Designing a minibinder against aspartate 1-decarboxylase

The target was aspartate 1-decarboxylase, the enzyme that converts aspartate to beta-alanine. Its site was a largely polar surface of loops and short strands, with the end of a helix alongside.

Target sequence: MRKVVAAKLHGINVTDSDLNYHGSITLDPDHCSEAGILPLEFVEIWNKASGARISTYVIYGERGSRCCVLNGAAARSCQVGDALIICSSAYVEEKQIAEIKPRVLTFNQDNSVRERMFYDAGIKGDGTMTFAVREGTPSSNAQNTLRTGPITESSYGLD

Starting minibinder, 92 residues: SRKRERRRLKREIARLQREAAEKREAHRQAAIAAGDEELVAAMAAAQGEDGENTYGNGKGPKNPPINYKSKEQQEIYRRIFRLLFRLHRLEQ

Co-folded model of the target and the binder:
Amino acid sequence: MRKVVAAKLHGINVTDSDLNYHGSITLDPDHCSEAGILPLEFVEIWNKASGARISTYVIYGERGSRCCVLNGAAARSCQVGDALIICSSAYVEEKQIAEIKPRVLTFNQDNSVRERMFYDAGIKGDGTMTFAVREGTPSSNAQNTLRTGPITESSYGLD
Amino acid sequence: SRKRERRRLKREIARLQREAAEKREAHRQAAIAAGDEELVAAMAAAQGEDGENTYGNGKGPKNPPINYKSKEQQEIYRRIFRLLFRLHRLEQ
């Protein structure tokens, strides 16, 4: 099995920090859902400002808040206004690398999504690996699959 | 009145964004004037684009200078994000 990137939030700004809370990162569920990041999932975080690298798990903040809050000891290495790179991981067999299509979101200074992209890794018939960064959402998006599955989906119009 | 409140929030956010930029520049120039090359580098890294982690060989400083953003900058950003959240709620 190989550890690969599964989703990436690039340039999301720290909106608050809470040294006295349990070690986690609080993210807006809307951003998580769009990127395909699950709650309680471990993510790796690079702080572009401080150079710090942190690994912690995701919890949900208020939907629509665009929050990115570093909790616990991570708050010492991340200051409000810092831009972060946040990556989730998946473990796949080598033949599955072309199926991952990691979604990548970039952010404006107000934490609205600026760009929606995905990494398009491919394997040619001769075994040659290919790679491109493509705009938009991949056609086999796991979120679309999940919206037809679990009973907890909002597809029933309970908005 | 919701339209009026949205316009007021947008004006205040823009003012705070300008204030934050002014504080950042003043902090940067003070660091330059003091000859604090490590702080200047940390501040440049904080504003850098993709992949410019100047401390990232696994053996470098794990804790950059704690003042790479002033406390004033951080508080202004905290206020900006709170207002942005209020504005976003009003726009729904």
């Amino acid at each position: 099995m190989r550890k690969v990137v599964a989703a990436k939030l690039h340039g999301i700004n720290v909106t608050d920090s809470d040294l006295n809370y349990h070690g986690s990162i609080t993210l807006d569920p809307d951003h998580c859902s769009e990127a395909g990041i699950l709650p309680l999932e471990f993510v790796e975080i690079w702080n572009k400002a401080s150079g710090a690298r942190i690994s912690t798990y995701v919890i949900y903040g208020e939907r629509g808040s665009r929050c990115c809050v570093l909790n616990g000891a991570a708050a010492r290495s991340c200051q409000v206004g810092d831009a972060l790179i946040i990556c989730s991981s998946a473990y796949v067999e080598e033949k599955q690398i072309a199926e991952i299509k990691p979604r990548v979101l970039t952010f404006n200074q107000d934490n609205s999504v600026r760009e929606r992209m995905f990494y398009d890794a491919g394997i040619k018939g001769d075994g040659t690996m290919t790679f491109a960064v493509r705009e938009g959402t991949p056609s086999s998006n796991a979120q679309n699959t999940l919206r037809t599955g679990p009973i907890t989906e909002s597809s029933y119009g309970l908005d | 009145s919701r339209k009026r409140e949205r316009r007021r929030l947008k004006r205040e956010i823009a003012r705070l964004q300008r204030e934050a930029a002014e504080k950042r520049e003043a902090h940067r120039q003070a660091a330059i004037a003091a000859g604090d090359e490590e702080l200047v580098a940390a501040m440049a890294a904080a504003q850098g684009e993709d992949g410019e982690n100047t401390y990232g060989n696994g053996k470098g400083p794990k804790n950059p200078p704690i003042n790479y953003k002033s406390k004033e900058q951080q508080e202004i950003y905290r206020r900006i994000f709170r207002l942005l959240f209020r504005l976003h709620r009003l726009e729904q």

The site took in target residues N13 to S17, N47 to A52, E62 to R66, Q79 to D82 and Q109 to N111, plus R76 and S77. The binder faced it with its third helix, the long loop before it and the end of its second helix. All structures and binding effects here were computed, not measured, and may be mistaken. Swaps always refer to the binder, and each candidate was compared with the parent sequence, the best design up to that point.

1. E49K+R78M changed a loop glutamate with no lasting target contact and a helix 3 arginine that formed a salt bridge with target D16 and lay against V80. The candidate scored below the parent sequence and could not be placed reliably. Methionine cannot pair with an aspartate, which may explain the drop, although the charge reversal at position 49 could have contributed.

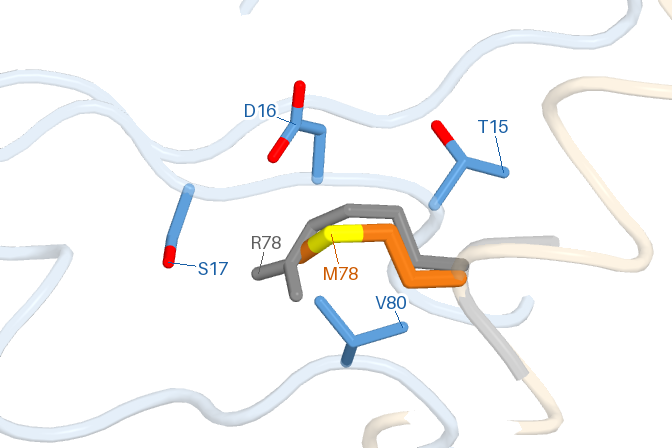
R78M near target T15, D16, S17 and V80, with the old side chain in gray, the new one in orange and target residues in blue. Only one of the repeated predictions is pictured each time, with dashes for its possible hydrogen bonds; the text counts only contacts that most of the models share.

2. Y68H+F85N+H88T replaced three ring-bearing residues. Loop Y68 touched target S50 and Q79 and hydrogen bonded to D82. On helix 3, F85 covered target E62, G64 and S65, while H88 lay against R66 and bonded to the G64 backbone. The set was predicted to be deleterious, and its docking was uncertain. Smaller polar side chains probably covered these loops less well, but no single swap could be blamed.

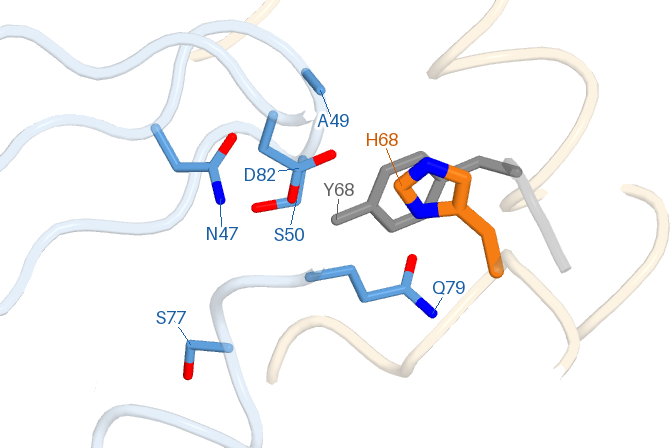
Y68H beside target A49, S50, Q79 and D82.

3. F81M altered the helix 3 phenylalanine that rested on target N13, T15 and V80. It scored below the parent sequence, with no trustworthy binding pose. Methionine is also hydrophobic, so the result suggested that this patch favored the shape of a flat, rigid ring.

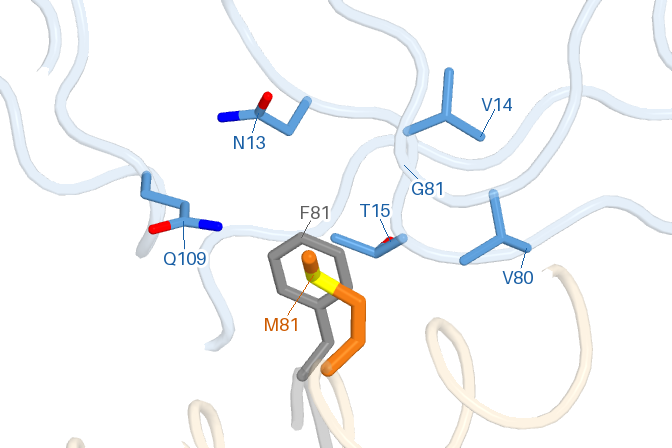
F81M among target N13, V14, T15 and V80.

4. K69S+F81Q+F85S removed both helix 3 phenylalanines, with their packing around target T15 and G64, and a loop lysine that touched target G81 and paired with D82. The prediction was deleterious, and no clear complex emerged. Giving up a salt bridge and much nonpolar surface together was a plausible cause.

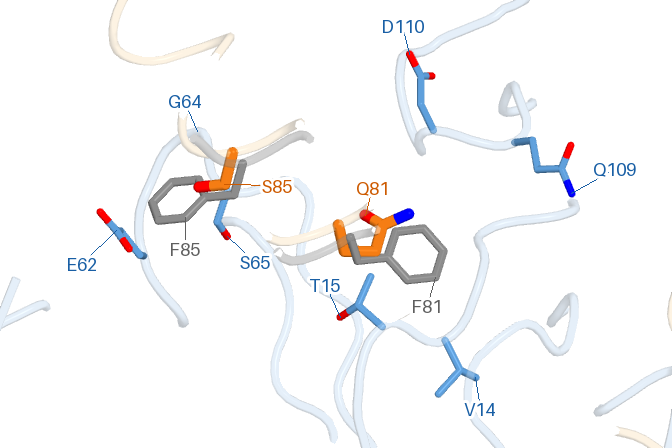
F81Q and F85S facing target V14, T15, E62, G64 and S65.

5. N53T+H88Q changed a loop asparagine that grazed target K48 and the histidine lying on target G64 and R66. The pair was predicted to be neutral, so the parent sequence stayed. T53 made no lasting contact, and Q88 kept R66 but lost G64. The binder shifted, moving its F81 off target N13 and V80 and onto R66, D110 and N111. These new contacts may have offset the lost ones.

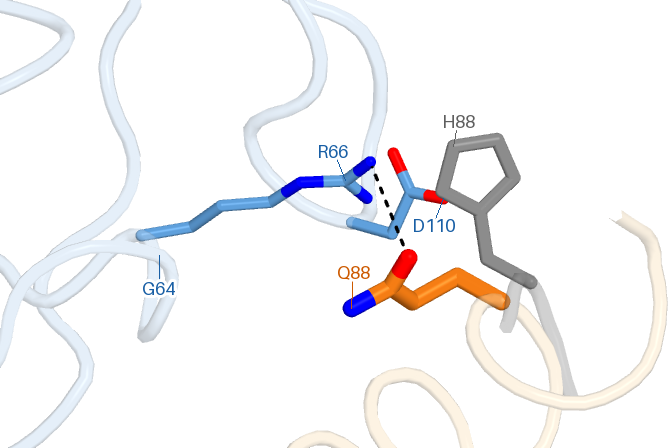
H88Q near target G64, R66 and D110, with the old binder laid onto the new pose.

6. N67Q lengthened a loop residue that had no persistent contact with the target. This candidate scored far above the parent sequence and replaced it. Q67 hydrogen bonded to target Q79, and binder K69 now lay against Q79 too. The extra methylene probably let the same amide group reach a partner, helping to seat the loop.

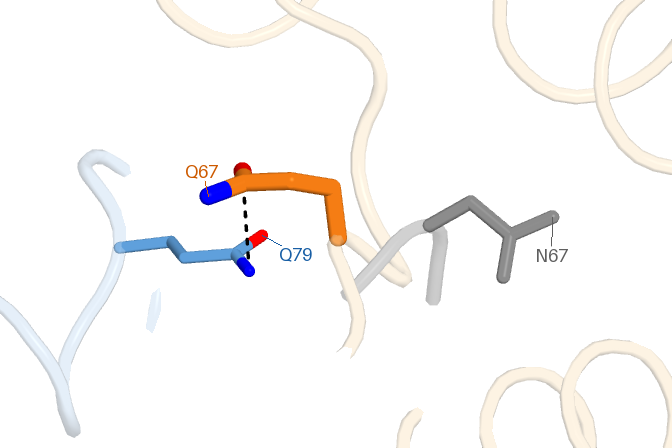
N67Q next to target Q79.

7. G51L+Q74P+F85A changed a loop glycine brushing target K48, a helix 3 glutamine resting on target Q79 and V80, and the phenylalanine over target E62, G64 and S65. It was predicted to be strongly deleterious, and the binder's position was unresolved. Each swap carried a possible cost: leucine restricts a loop more than glycine, proline can disrupt a helix, and alanine covers little surface.

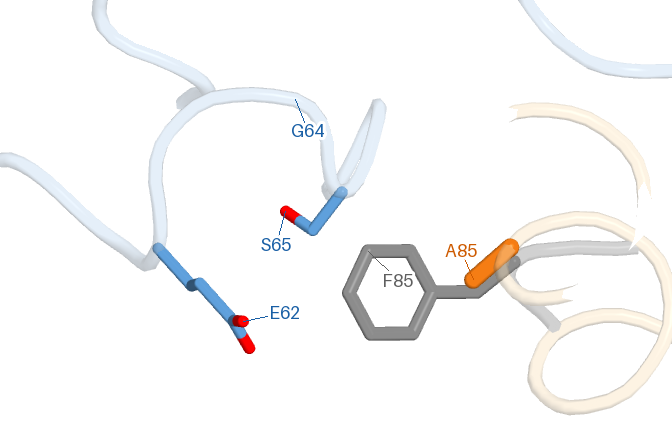
F85A opposite target E62, G64 and S65.

8. N53E+I66L+Q74E involved N53, now clear of the target, loop I66, whose backbone bonded to target Q79, and Q74, which touched target Q79 and V80. The candidate scored far below the parent sequence and lacked a dependable pose. Leucine keeps the same backbone groups, so suspicion fell partly on the added negative charge, particularly at position 74, not far from target D82. The swaps were not separated.

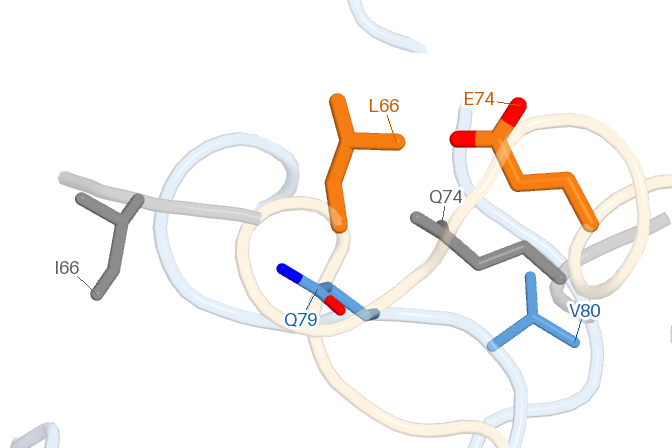
Q74E and I66L near target Q79 and V80, with the variant laid onto the earlier design's pose.

9. Q17H changed a helix 1 residue that made no regular target contact. The swap was predicted to be deleterious. H17 only skimmed target Q109, while the bond from the binder's I66 backbone to target Q79 disappeared, as did a salt bridge from binder R89 to target E62. Those losses could account for the result, though how the swap caused them was unclear.

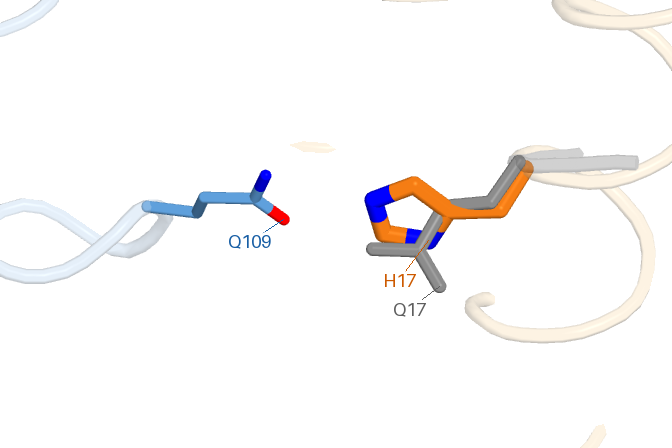
Q17H near target Q109.

10. F81H put a different ring on the patch formed by target N13, T15 and V80. It scored far below the parent sequence, and no reliable docking was found. Histidine is flat but smaller and more polar than phenylalanine. Taken with F81M, this suggested that the position needed both a ring and a nonpolar face.

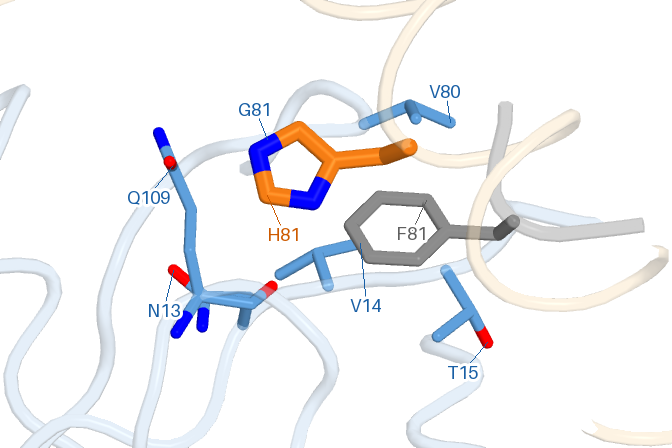
F81H among target N13, V14, T15 and V80.

11. Y77L+L84W changed two helix 3 residues, the tyrosine on target V80 and G81 and the leucine on target D110. Predicted to be strongly beneficial, the pair became part of the parent sequence. L77 kept V80 and let go of G81, while W84 spread across Q109 and D110. Leucine may have suited the nonpolar valine, and the broad indole may have covered more of the target loop, but the gain belonged to the pair.

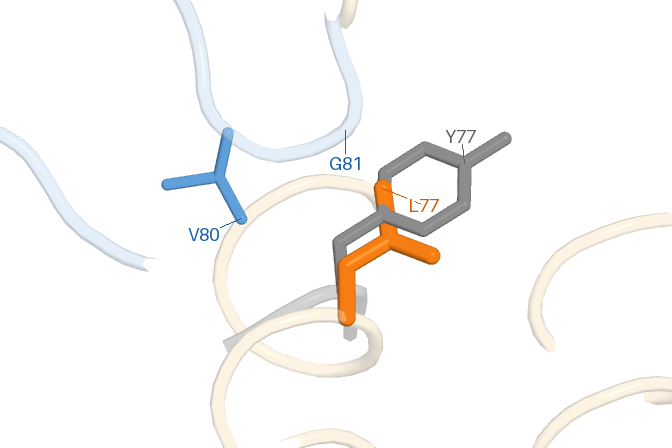
Y77L beside target V80 and G81.

12. P65N replaced a loop proline that had no stable target contact. The candidate scored far below the parent sequence. N65 hydrogen bonded to target D82 and the V80 backbone, but the binder sat in a different pose. Without the proline's rigidity, the loop may have formed these bonds at the expense of a better overall fit.

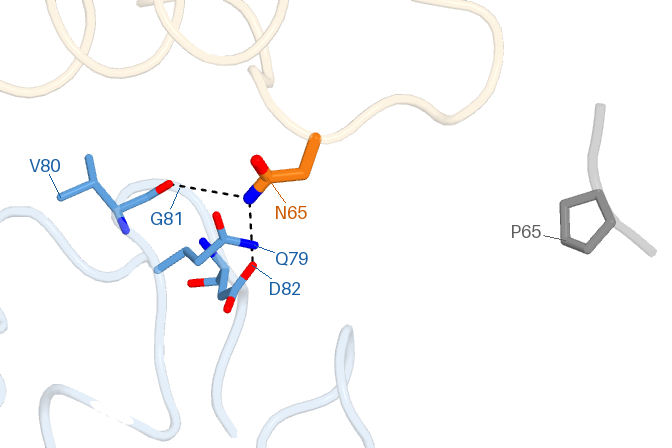
P65N near target Q79, V80, G81 and D82, with the old binder laid onto the new pose.

13. A14K+A46V+P65N combined swaps at A14 in helix 1 and P65, both clear of the target, with one at A46 in helix 2, which touched target A49. The prediction was strongly deleterious. The pose again differed, with N65 bonded to target D82 and neither K14 nor V46 holding a contact. The likeness to candidate 12 suggested that the other swaps had failed to offset P65N.

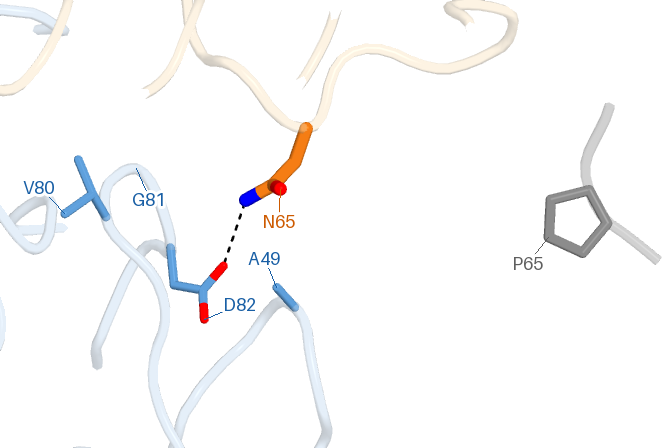
P65N near target A49, V80, G81 and D82, with the old binder laid onto the new pose.

14. A46V alone enlarged the helix 2 alanine that met target A49. It scored far below the parent sequence, leaving the binding pose in doubt. A close alanine-to-alanine contact may have had no room for a branched side chain, and valine also suits a helix less well.

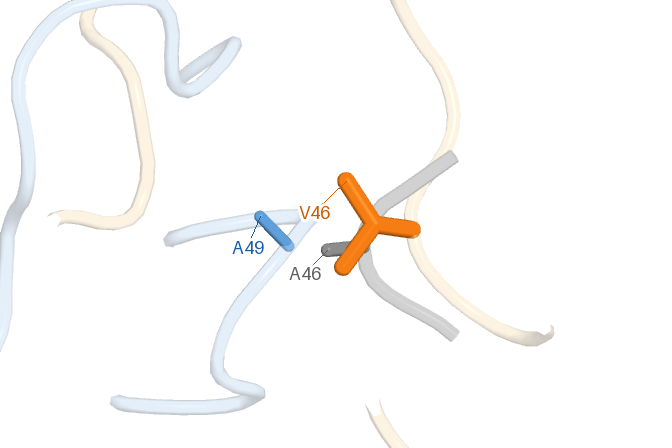
A46V against target A49, with the variant laid onto the earlier design's pose.

15. A45S+H88F changed a helix 2 alanine lightly touching target K48 and A49, and the histidine that lay on target G64 and now hydrogen bonded to R66. The pair was predicted to be strongly deleterious and gave no convincing complex. Phenylalanine cannot make that bond, and the earlier tolerance of glutamine hinted that position 88 preferred a polar group. A45S may have shared the blame.

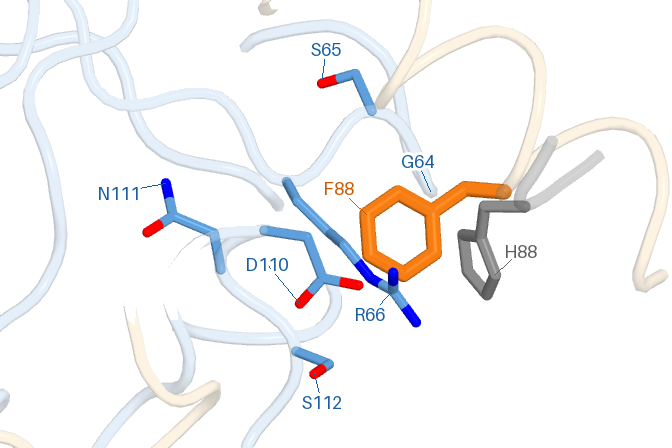
H88F near target G64, S65, R66, D110 and N111.

16. Y55N+F81I removed a loop tyrosine lying on target W46 and I85 and the phenylalanine on target N13, T15 and V80. This candidate fell far below the parent sequence in score and could not be docked with confidence. Isoleucine lacks the ring that position 81 seemed to favor, though losing the tyrosine's hydrophobic contacts could also have mattered.

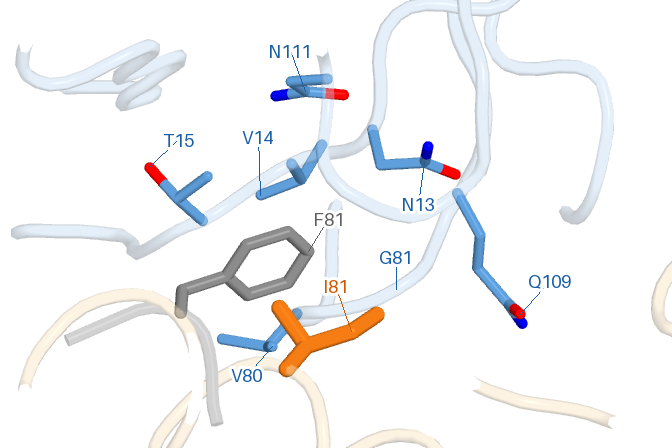
F81I among target N13, V14, T15 and V80.

17. R6I+Q47Y+P65N changed residues in helix 1, helix 2 and the loop, none in sustained contact with the target. The candidate scored above the parent sequence and took its place. I6 and Y47 stayed clear of the target, and N65 only brushed target R76 and S77, so the contacts did not explain the gain. P65N had been strongly deleterious alone, so its companions may have changed how the binder accommodated it.

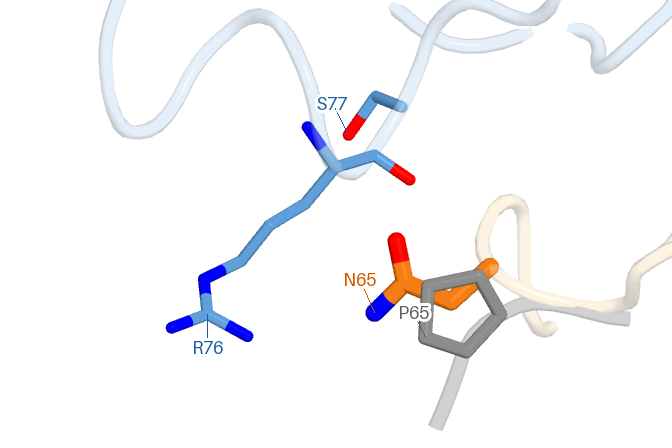
P65N near target R76 and S77.

18. E49D shortened an acidic loop residue that held no contact with the target. It was predicted to be neutral and was not carried forward. D49 also stayed off the target, and keeping the charge at such a position probably changed little.

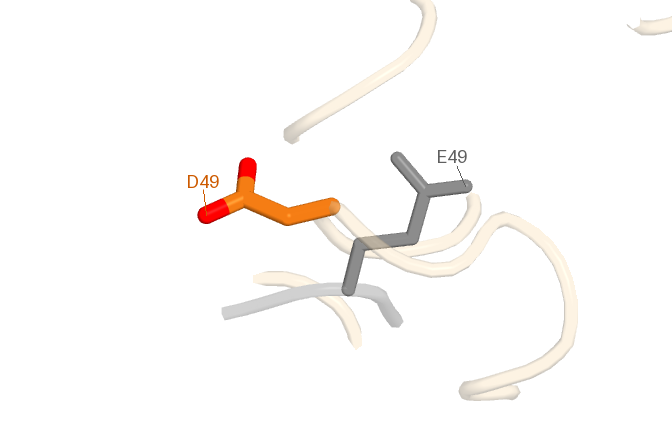
E49D with the old binder laid onto the new pose and no target residue close enough to draw.

The best design was candidate 17, which carried R6I+Q47Y+P65N+N67Q+Y77L+L84W. It scored far above the starting design, and its interface was predicted with confidence.

Final sequence: SRKREIRRLKREIARLQREAAEKREAHRQAAIAAGDEELVAAMAAAYGEDGENTYGNGKGPKNPNIQYKSKEQQEILRRIFRLWFRLHRLEQ

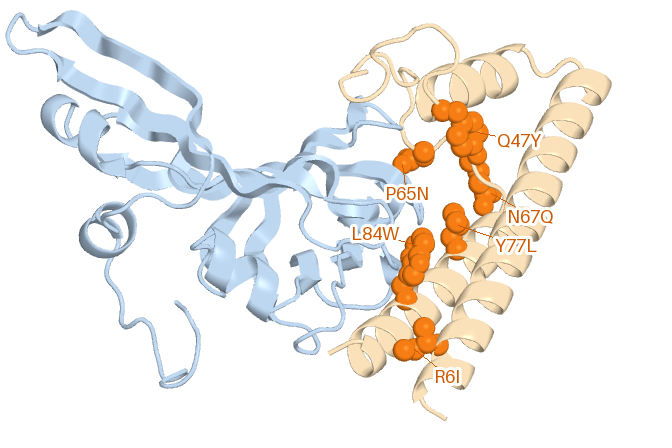
The whole final complex, with the target in pale blue, the binder in pale orange and side chains that differ from the start as orange spheres.

The predictions favored a binder that gripped target Q79 to D82 with its loop and laid helix 3 across the neighboring surface. In the loop, the I66 and K69 backbones bonded to target Q79, while the Y68 hydroxyl and K69 charge engaged target D82. Glutamine was strongly favored over asparagine at position 67, although its own bond to Q79 was not among the final contacts.

Along helix 3, Q74, L77, R78 and F81 gathered around target V80. The clearest requirement was a nonpolar aromatic ring at position 81, where both methionine and histidine scored lower. Leucine at 77 and tryptophan at 84 were favored together, the latter covering target Q109 and D110. Weaker evidence, from combined swaps, supported arginine at 78 opposite target D16, phenylalanine at 85 over the target G64 loop, and a polar residue at 88 beside target R66. Binder R89 added a salt bridge to target E62.

The predictions argued against valine in place of the small A46, against stripping aromatic or salt-bridging residues from the interface, and against P65N on its own. Candidates with proline or glutamate at 74 also scored far lower, though always alongside other swaps. New hydrogen bonds were no guarantee of better predicted binding when the pose changed with them.